The binder covers a mostly helical patch of a bacterial TNase-like domain-containing protein, where aromatic and aliphatic side chains lie among charged ones. It is a 64-residue minibinder that meets this surface with two helices. All structures and binding effects here are predictions and may be mistaken.

Target sequence: MAFIFRFILSVTTNKSAYYRKRRKPSNIRVASTKKALSGNLIKGKINRLPRAGVLYVVDGDTVIVSKRWRKITIRLDAIDCPEDGQYWGDAAKYGLIKLIGGQRVHIEEHGIDVYGRTLATIYVFDKNKNDWLNVNERMVTLGHAWVMRRFYNHLPKDRQGKLNQLERWAKSKKIGLWHAPNPTPPWQWRNK

Starting binder: MTEAQKIHNELRDKTPSELLKIAKGLEKEFLETGDEKVWQKLLTVIDIFMENLEKFGEIGEILE

Here is the predicted structure of the unmutated complex.
């Protein structure tokens, strides 16, 4: 614990300031993607996915992890969280911290984006349910993230459908960011 | 009473905007010190912040 937090301190000081102030282009381009397994197939394999320790949560959809002594920037695949300075942006960041902060995650890599970030679905073990929690889906369920339909075609139809269903449910129940009647999507906010 | 209960009692009536400022300060302190007590306080403040967002409605009204 203390070593991991000390390591986080040395790494994140410069990167934290950089990520908080820099605006990102909308609709992040994906340089390559791997085909993802269906929900039934991936469920049986989550335990064997590569593990990494969470070092720093940059924002609601970006996290730095330590995988086999290397730092990797994960961009949560197929979702988009409100930006720093945007309505709900801080709430989305702190929501992700509550889900994964200081914990180990399992990484389902889908590709690398044009900024060199690993596009991934990540999983954390939920001791209360004795089962794996899909963090990307949970962020949608909690109303911390939008589904990025333009960038999820590499996912099987069942996983695309689940993301859409969770987003509709969160919206219908006015959960999280959906408390606002007409929230601006992050890709639209970034372009203004 | 536990440390978490003391923090909750001190902060439960603060607005989400006030709690957000406190959380940001604790995050900065944690990044500077690596202190686990600061981390645990941050997690508690985040819980109260999320609870009070529901209590006060839309974040935009509160955060100005």
């Amino acid at each position: 614990m203390a070593f991991i937090f000390r390591f986080i301190l040395s790494v994140t000081t410069n990167k934290s300031a950089y990520y908080r102030k820099r605006r990102k282009p909308s609709n992040i381009r994906v340089a390559s993607t791997k085909k993802a397994l269906s929900g039934n197939l991936i469920k049986g394999k989550i335990n064997r996915l590569p593990r990494a320790g969470v070092l720093y949560v940059v924002d609601g959809d970006t996290v730095i992890v330590s995988k086999r002594w290397r730092k990797i920037t994960i961009r949560l695949d197929a979702i988009d969280c409100p930006e720093d300075g945007q309505y709900w942006g801080d709430a989305a960041k702190y929501g992700l911290i509550k889900l994964i902060g200081g914990q180990r995650v399992h990484i389902e890599e889908h590709g690398i984006d044009v900024y060199g970030r690993t596009l991934a679905t990540i999983y954390v073990f939920d001791k209360n349910k004795n089962d794996w929690l899909n963090v990307n889906e949970r962020m949608v369920t909690l109303g911390h993230a939008w589904v990025m339909r333009r960038f999820y075609n590499h996912l099987p139809k069942d996983r695309q459908g689940k993301l859409n269903q969770l987003e509709r449910w969160a919206k219908s129940k006015k959960i999280g960011l959906w408390h606002a009647p007409n929230p601006t999507p992050p890709w639209q906010w970034r372009n203004k | 009473m536990t440390e978490a209960q003391k923090i909750h009692n001190e902060l439960r009536d603060k607005t989400p905007s006030e709690l957000l400022k406190i959380a940001k300060g604790l995050e900065k302190e944690f990044l500077e010190t690596g202190d686990e007590k600061v981390w645990q306080k941050l997690l508690t403040v985040i819980d109260i912040f999320m609870e009070n967002l529901e209590k006060f409605g839309e974040i935009g009204e509160i955060l100005e």

Each step makes substitutions in the working design, the best binder so far.

Step 1 combines Phe30→Tyr in helix 1 with Leu53→Glu in helix 2, replacing residues that rest on target Phe5 and Trp88, respectively. The pair is expected to weaken binding greatly and is dropped. No reliable pose emerges; a carboxylate may be a poorer partner than leucine for the tryptophan ring.

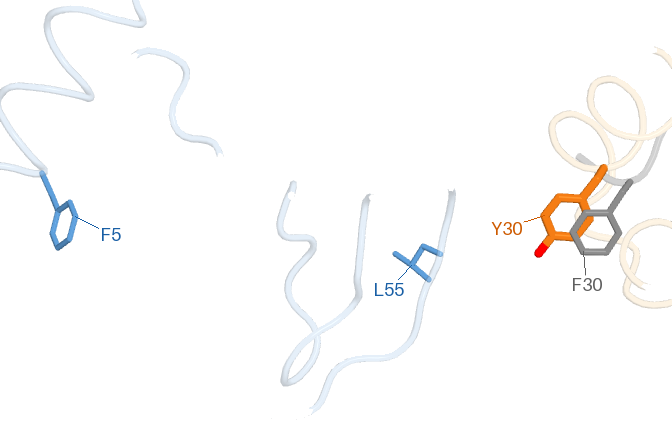
Phe30→Tyr near target Phe5 and Leu55, with the old side chain gray, the new one orange and target residues blue. Only one of the repeated predictions is pictured each time, with dashes for its possible hydrogen bonds; the text follows the consensus of the predictions, so the two can differ.

Step 2 makes Met50→Glu and Gly57→Val in helix 2. The methionine lies against target Ala91 and Tyr94, while the glycine has no steady partner. This variant should bind more tightly and becomes the working design. The pose shifts, Glu50 grazes target Lys98, and Val57 meets target His179. Valine's added nonpolar surface may help, though neither substitution is tested alone.

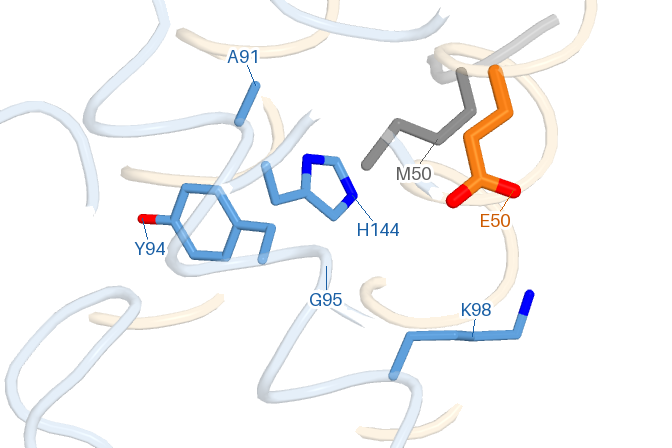
Met50→Glu near target Ala91, Tyr94 and Lys98.

Step 3 tries Lys24→Pro and Leu31→Asp in helix 1, where the lysine pairs with target Asp90 and the leucine touches target Tyr56. With both, the modelled binder appears to bind far less tightly. It has no dependable placement, perhaps because proline disrupts the helix and aspartate suits an aromatic neighbour poorly.

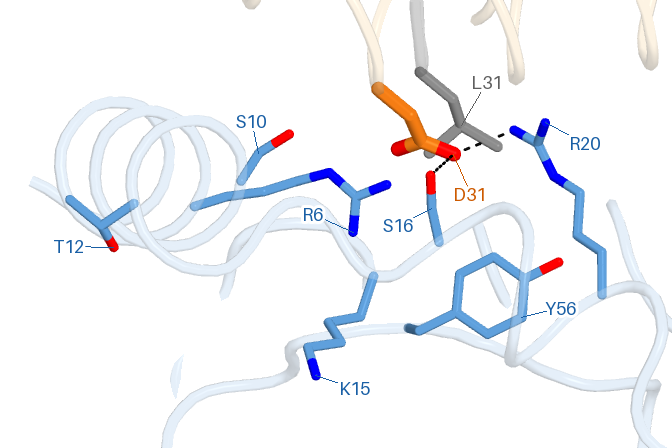
Leu31→Asp near target Arg6, Ser10 and Tyr56.

Step 4 introduces Phe49→Lys and Leu53→Val. Both old residues contact target Trp88, with the phenylalanine also reaching target Ala91 and the leucine target His179. Predicted recognition is much poorer than in the working design. The pose is unresolved, plausibly because helix 2 loses hydrophobic bulk.

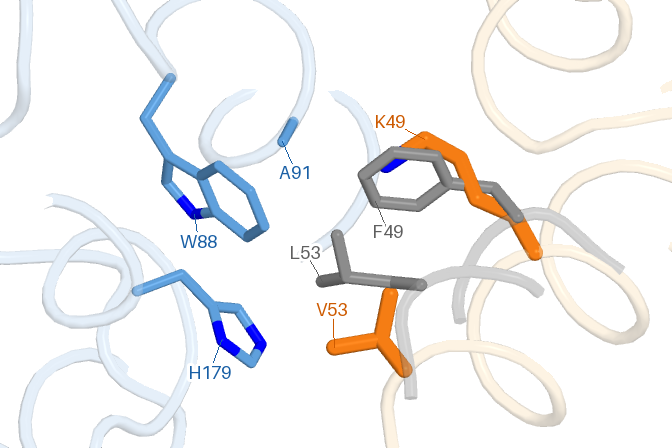
Leu53→Val and Phe49→Lys near target Trp88, Ala91 and His179.

Step 5 alters helix 1 with Pro16→Asn, Ala23→Leu, Gly25→Glu and Phe30→Tyr. The alanine touches target Tyr94, the phenylalanine now brushes target Ile8, and the others lack steady contacts. If the binder acquires all four, the complex is predicted to be more stable, so they are carried forward. In a shifted pose, Leu23 lies on target Tyr94, Tyr30 skims target Gly102, and binder Glu27 gains target Ile97, although binder Lys24 loses its salt bridge. Leucine may cover the ring better, and replacing glycine may steady the helix, but the contributions cannot be separated.

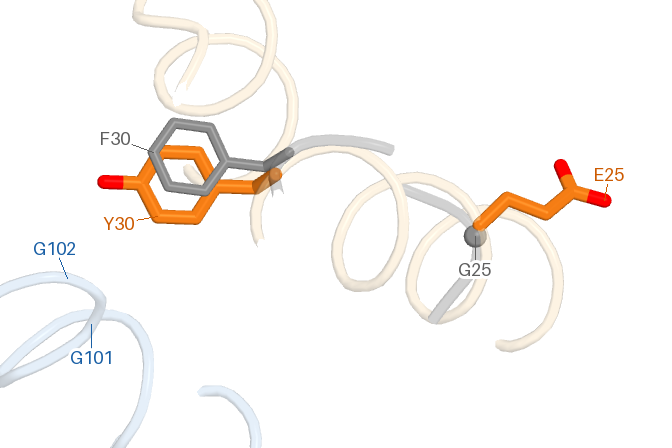
Phe30→Tyr and Gly25→Glu with target Gly101 and Gly102, the old binder laid onto the new pose.

Step 6 pairs Tyr30→Leu, at that light contact with target Gly102, with Glu54→Tyr, where glutamate lies against target Trp88 and His179. These substitutions are expected to weaken binding. Tyr54 keeps both partners and hydrogen-bonds to the backbone of target Gly176, while Leu30 has no steady contact. Losses elsewhere, including binder Glu27's packing against target Ile97, may outweigh the new bond.

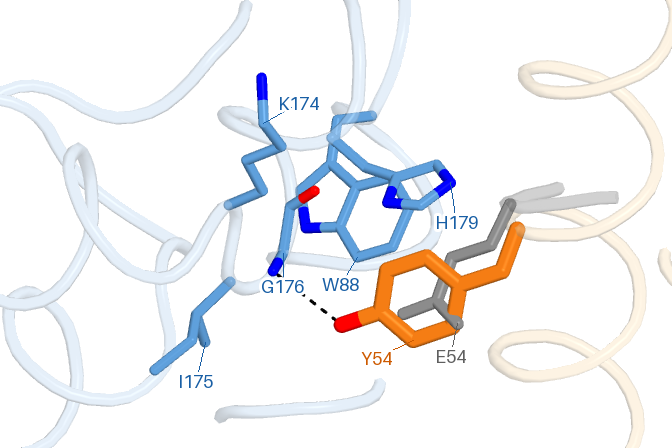
Glu54→Tyr near target Trp88, Gly176 and His179.

Step 7 makes Trp39→Phe, Leu43→Met, Leu53→Glu and Glu58→Lys in helix 2. On the target, the tryptophan covers Ile97 and Gly101, the leucines meet Lys98 and Trp88, and the glutamate hydrogen-bonds to His179. The variant should bind much less tightly. The pose moves: Glu53 still reaches target Trp88, but Phe39 loses target Ile97, Met43 makes only glancing contacts and Lys58 disengages. Thinner packing along the helix is a likely cause.

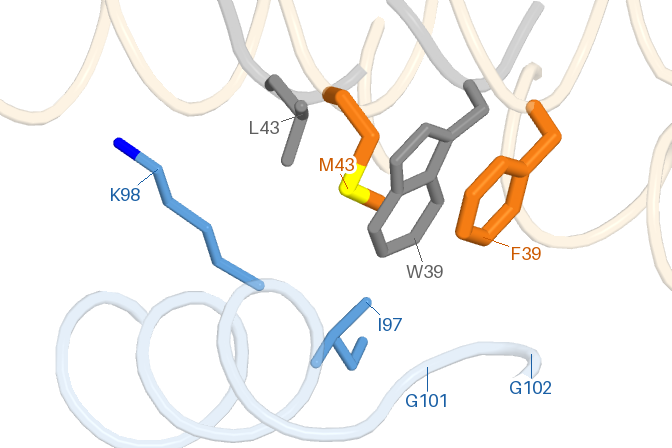
Trp39→Phe and Leu43→Met near target Ile97, Lys98 and Gly101.

Step 8 tests Glu32→Gln and Ile46→Leu. The glutamate grazes target Arg6 and Thr13, and the isoleucine sits against target Tyr94. With these substitutions, computed binding appears far weaker. Leu46 retains the tyrosine contact, Gln32 has no steady partner, and binder Thr33 loses a backbone hydrogen bond to target Arg6. These small differences hardly explain so large a drop.

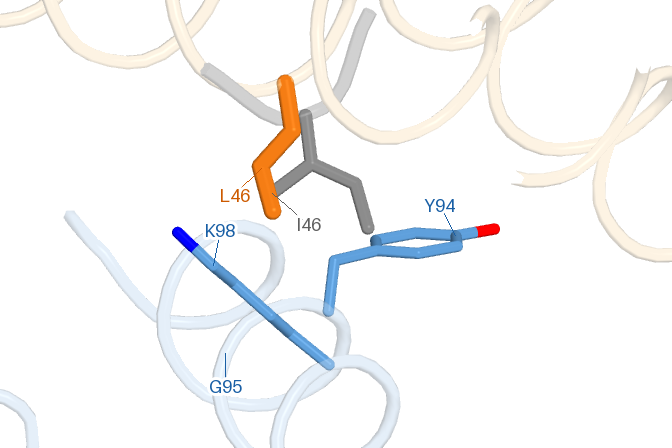
Ile46→Leu near target Tyr94, Gly95 and Lys98.

Step 9 brings Leu23→Lys and Glu64→Gln, replacing a partner of target Tyr94 and a terminal residue resting on target Trp189. Predicted recognition is far poorer. No trustworthy pose is found, possibly because a charge now occupies a hydrophobic contact.

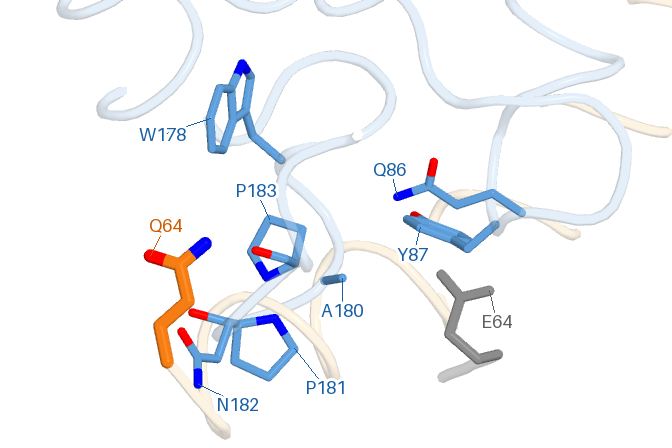
Glu64→Gln near target Tyr87, Trp178 and Pro181, the variant laid onto the earlier pose.

Step 10 combines Leu20→Ala, Tyr30→Lys, Asp47→Glu and Glu54→Phe. On the target, the leucine touches Asp90, the tyrosine skims Gly102, the aspartate pairs with Lys98, and the glutamate meets Trp88 and His179. Given these substitutions, the complex should be much less stable. The binder shifts, Ala20 and Glu47 keep only faint contacts, and Lys30 and Phe54 make no steady ones. Binder Glu50 takes over the salt bridge to target Lys98, apparently without making up the losses.

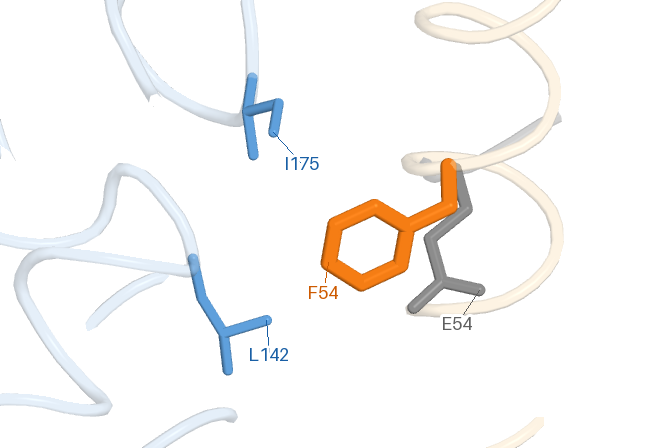
Glu54→Phe with target Leu142 and Ile175, the old binder laid onto the new pose.

Step 11 introduces Phe49→Tyr, Glu50→Lys, Leu53→Arg and Glu58→Lys. The phenylalanine contacts target Asp90 and Ala91, the next two target Trp88, and the last target His179. The set is expected to weaken binding sharply. The binder cannot be placed reliably, perhaps because so much added positive charge disrupts the packing around the tryptophan.

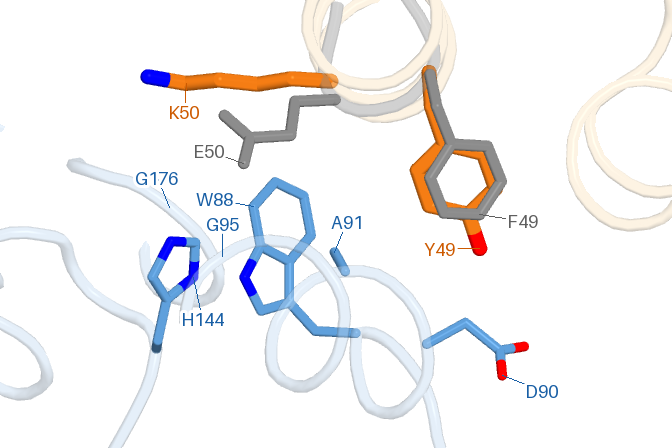
Glu50→Lys and Phe49→Tyr near target Trp88, Asp90 and Ala91, the variant laid onto the earlier pose.

Step 12 tries Leu23→Val, Lys24→Tyr, Thr33→Gly and Glu54→Arg. The leucine and, faintly, the lysine touch target Tyr94; the threonine bonds to target Arg6, and the glutamate meets target Trp88 and His179. This variant should bind far less tightly. Its pose is uncertain; valine and glycine, both poor helix formers, may unsettle helix 1.

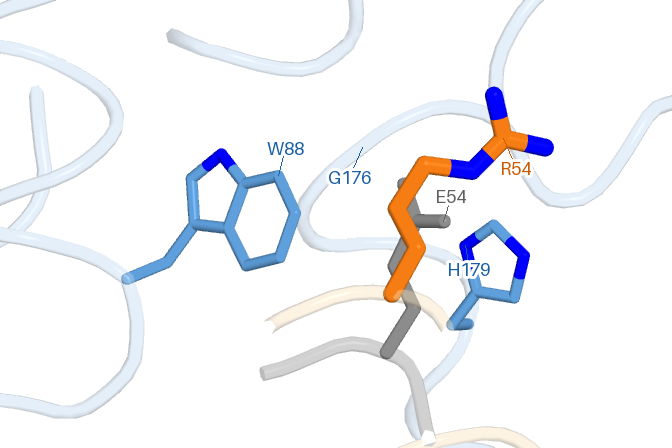
Glu54→Arg near target Trp88, Gly176 and His179.

Step 13 makes Leu31→Met, Trp39→Phe, Ile46→Gln and Leu53→Gln. In order, the old residues cover target Leu9 and Tyr56, Ile97 and Gly101, Tyr94, and Trp88. With these four, the modelled binder appears to hold much more loosely. It adopts a different pose, in which Gln46 hydrogen-bonds to the backbone of target Ala91 but the other three make little or no contact. That polar bond probably cannot replace the lost hydrophobic packing.

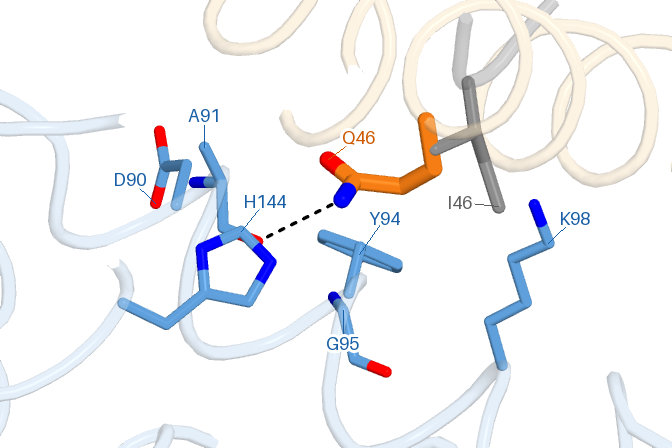
Ile46→Gln near target Ala91, Tyr94 and Gly95.

Step 14 pairs Leu31→Lys, against target Leu9 and Tyr56, with Glu54→Asn, against target Trp88 and His179. Computed recognition is much poorer. In a shifted pose, Lys31 keeps only the tyrosine and Asn54 merely brushes the histidine. Binder Glu27 also stops packing against target Tyr94 and Ile97, suggesting that both helices fit less well.

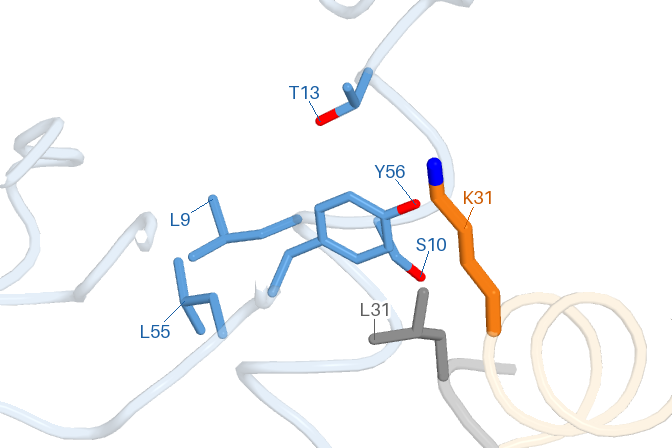
Leu31→Lys near target Leu9, Leu55 and Tyr56.

Step 15 tests Glu27→Pro and Leu31→Ile. The glutamate forms a salt bridge with target Lys93 and a hydrogen bond to target Tyr94, while the leucine meets target Leu9 and Tyr56. Assuming both substitutions, the complex is predicted to be far less stable. No clear pose results; proline can make neither polar interaction and probably distorts the helix.

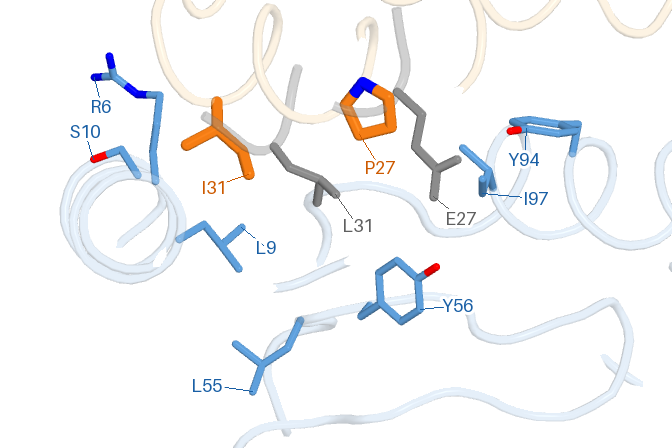
Glu27→Pro and Leu31→Ile near target Tyr56, Tyr94 and Ile97, the variant laid onto the earlier pose.

Step 16 combines Thr15→Val, at a helix 1 position without steady contact, and Glu54→Lys, against target Trp88 and His179. The pair is expected to improve binding greatly and enters the working design. Val15 stays off the interface, Lys54 keeps both partners, and binder Thr33 loses its bond to target Arg6, so the contacts do not explain the gain. Lysine's long chain and positive tip may suit the rings, but valine could also contribute, and the similarly charged arginine did not rescue step 12.

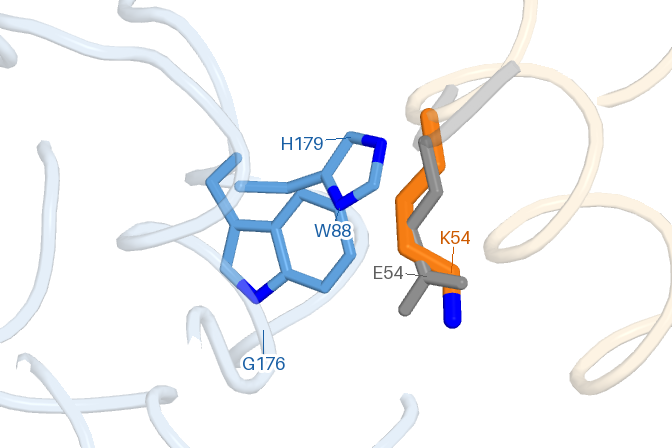
Glu54→Lys near target Trp88, Gly176 and His179.

Step 17 makes Leu23→Glu, against target Tyr94, and Phe49→Val, against target Asp90 and Ala91. The variant should bind much less tightly than the new working design. It lacks a reliable pose, plausibly because both helices give up nonpolar surface.

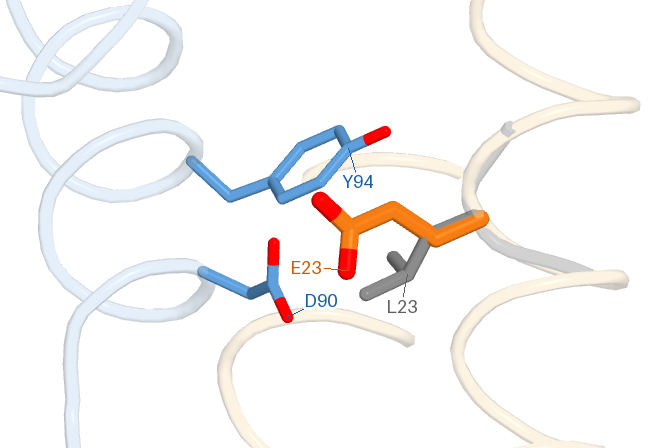
Leu23→Glu near target Asp90 and Tyr94, the variant laid onto the earlier pose.

Step 18 tries Leu23→Gln, again facing target Tyr94, and Lys54→Glu, facing target Trp88 and His179. With these, predicted binding appears far weaker, and no convincing pose forms. Earlier designs dock with Glu54, so the polar glutamine probably adds to any cost of the reversal.

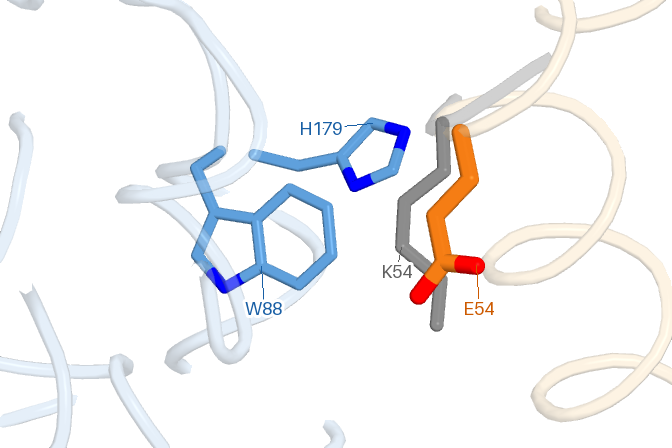
Lys54→Glu near target Trp88 and His179, the variant laid onto the earlier pose.

The best design is that of step 16, predicted to bind far better than the start. It carries Thr15→Val, Pro16→Asn, Ala23→Leu, Gly25→Glu, Phe30→Tyr, Met50→Glu, Glu54→Lys and Gly57→Val.

Final binder: MTEAQKIHNELRDKVNSELLKILKELEKEYLETGDEKVWQKLLTVIDIFEENLKKFVEIGEILE

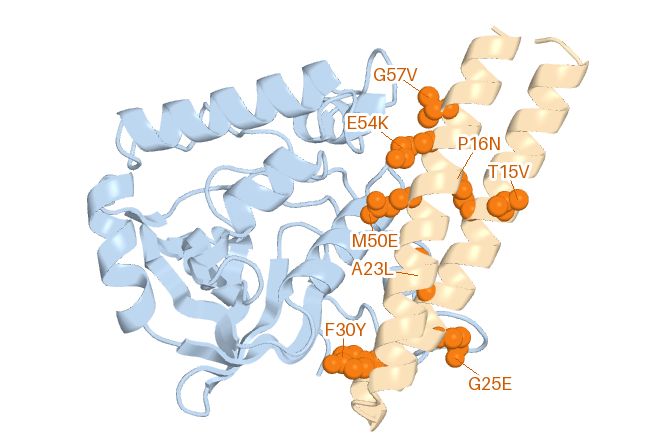
The final complex, with the target pale blue, the binder pale orange and side chains that differ from the start as orange spheres.

The predictions favor a hydrophobic binder face over the target's helix: Leu23, Leu42 and Ile46 around target Tyr94, Phe49 on target Asp90 and Ala91, and a large aromatic, Trp39, over target Ile97 and Gly101, with Leu31 on target Tyr56 alongside. Acidic binder residues Glu27 and Asp47 pair with target Lys93 and Lys98. Farther along helix 2, the favored arrangement sets nonpolar Leu53 and long-chained Lys54 against target Trp88, while Lys54, Val57 and hydrogen-bonding Glu58 engage target His179.

Because the substitutions come in groups, each preference is an inference. Taken together, the predictions disfavor prolines within helix 1, smaller or polar replacements for the hydrophobic residues at binder positions 23, 31, 39, 46, 49 and 53, and new hydrogen bonds that come at the expense of existing packing.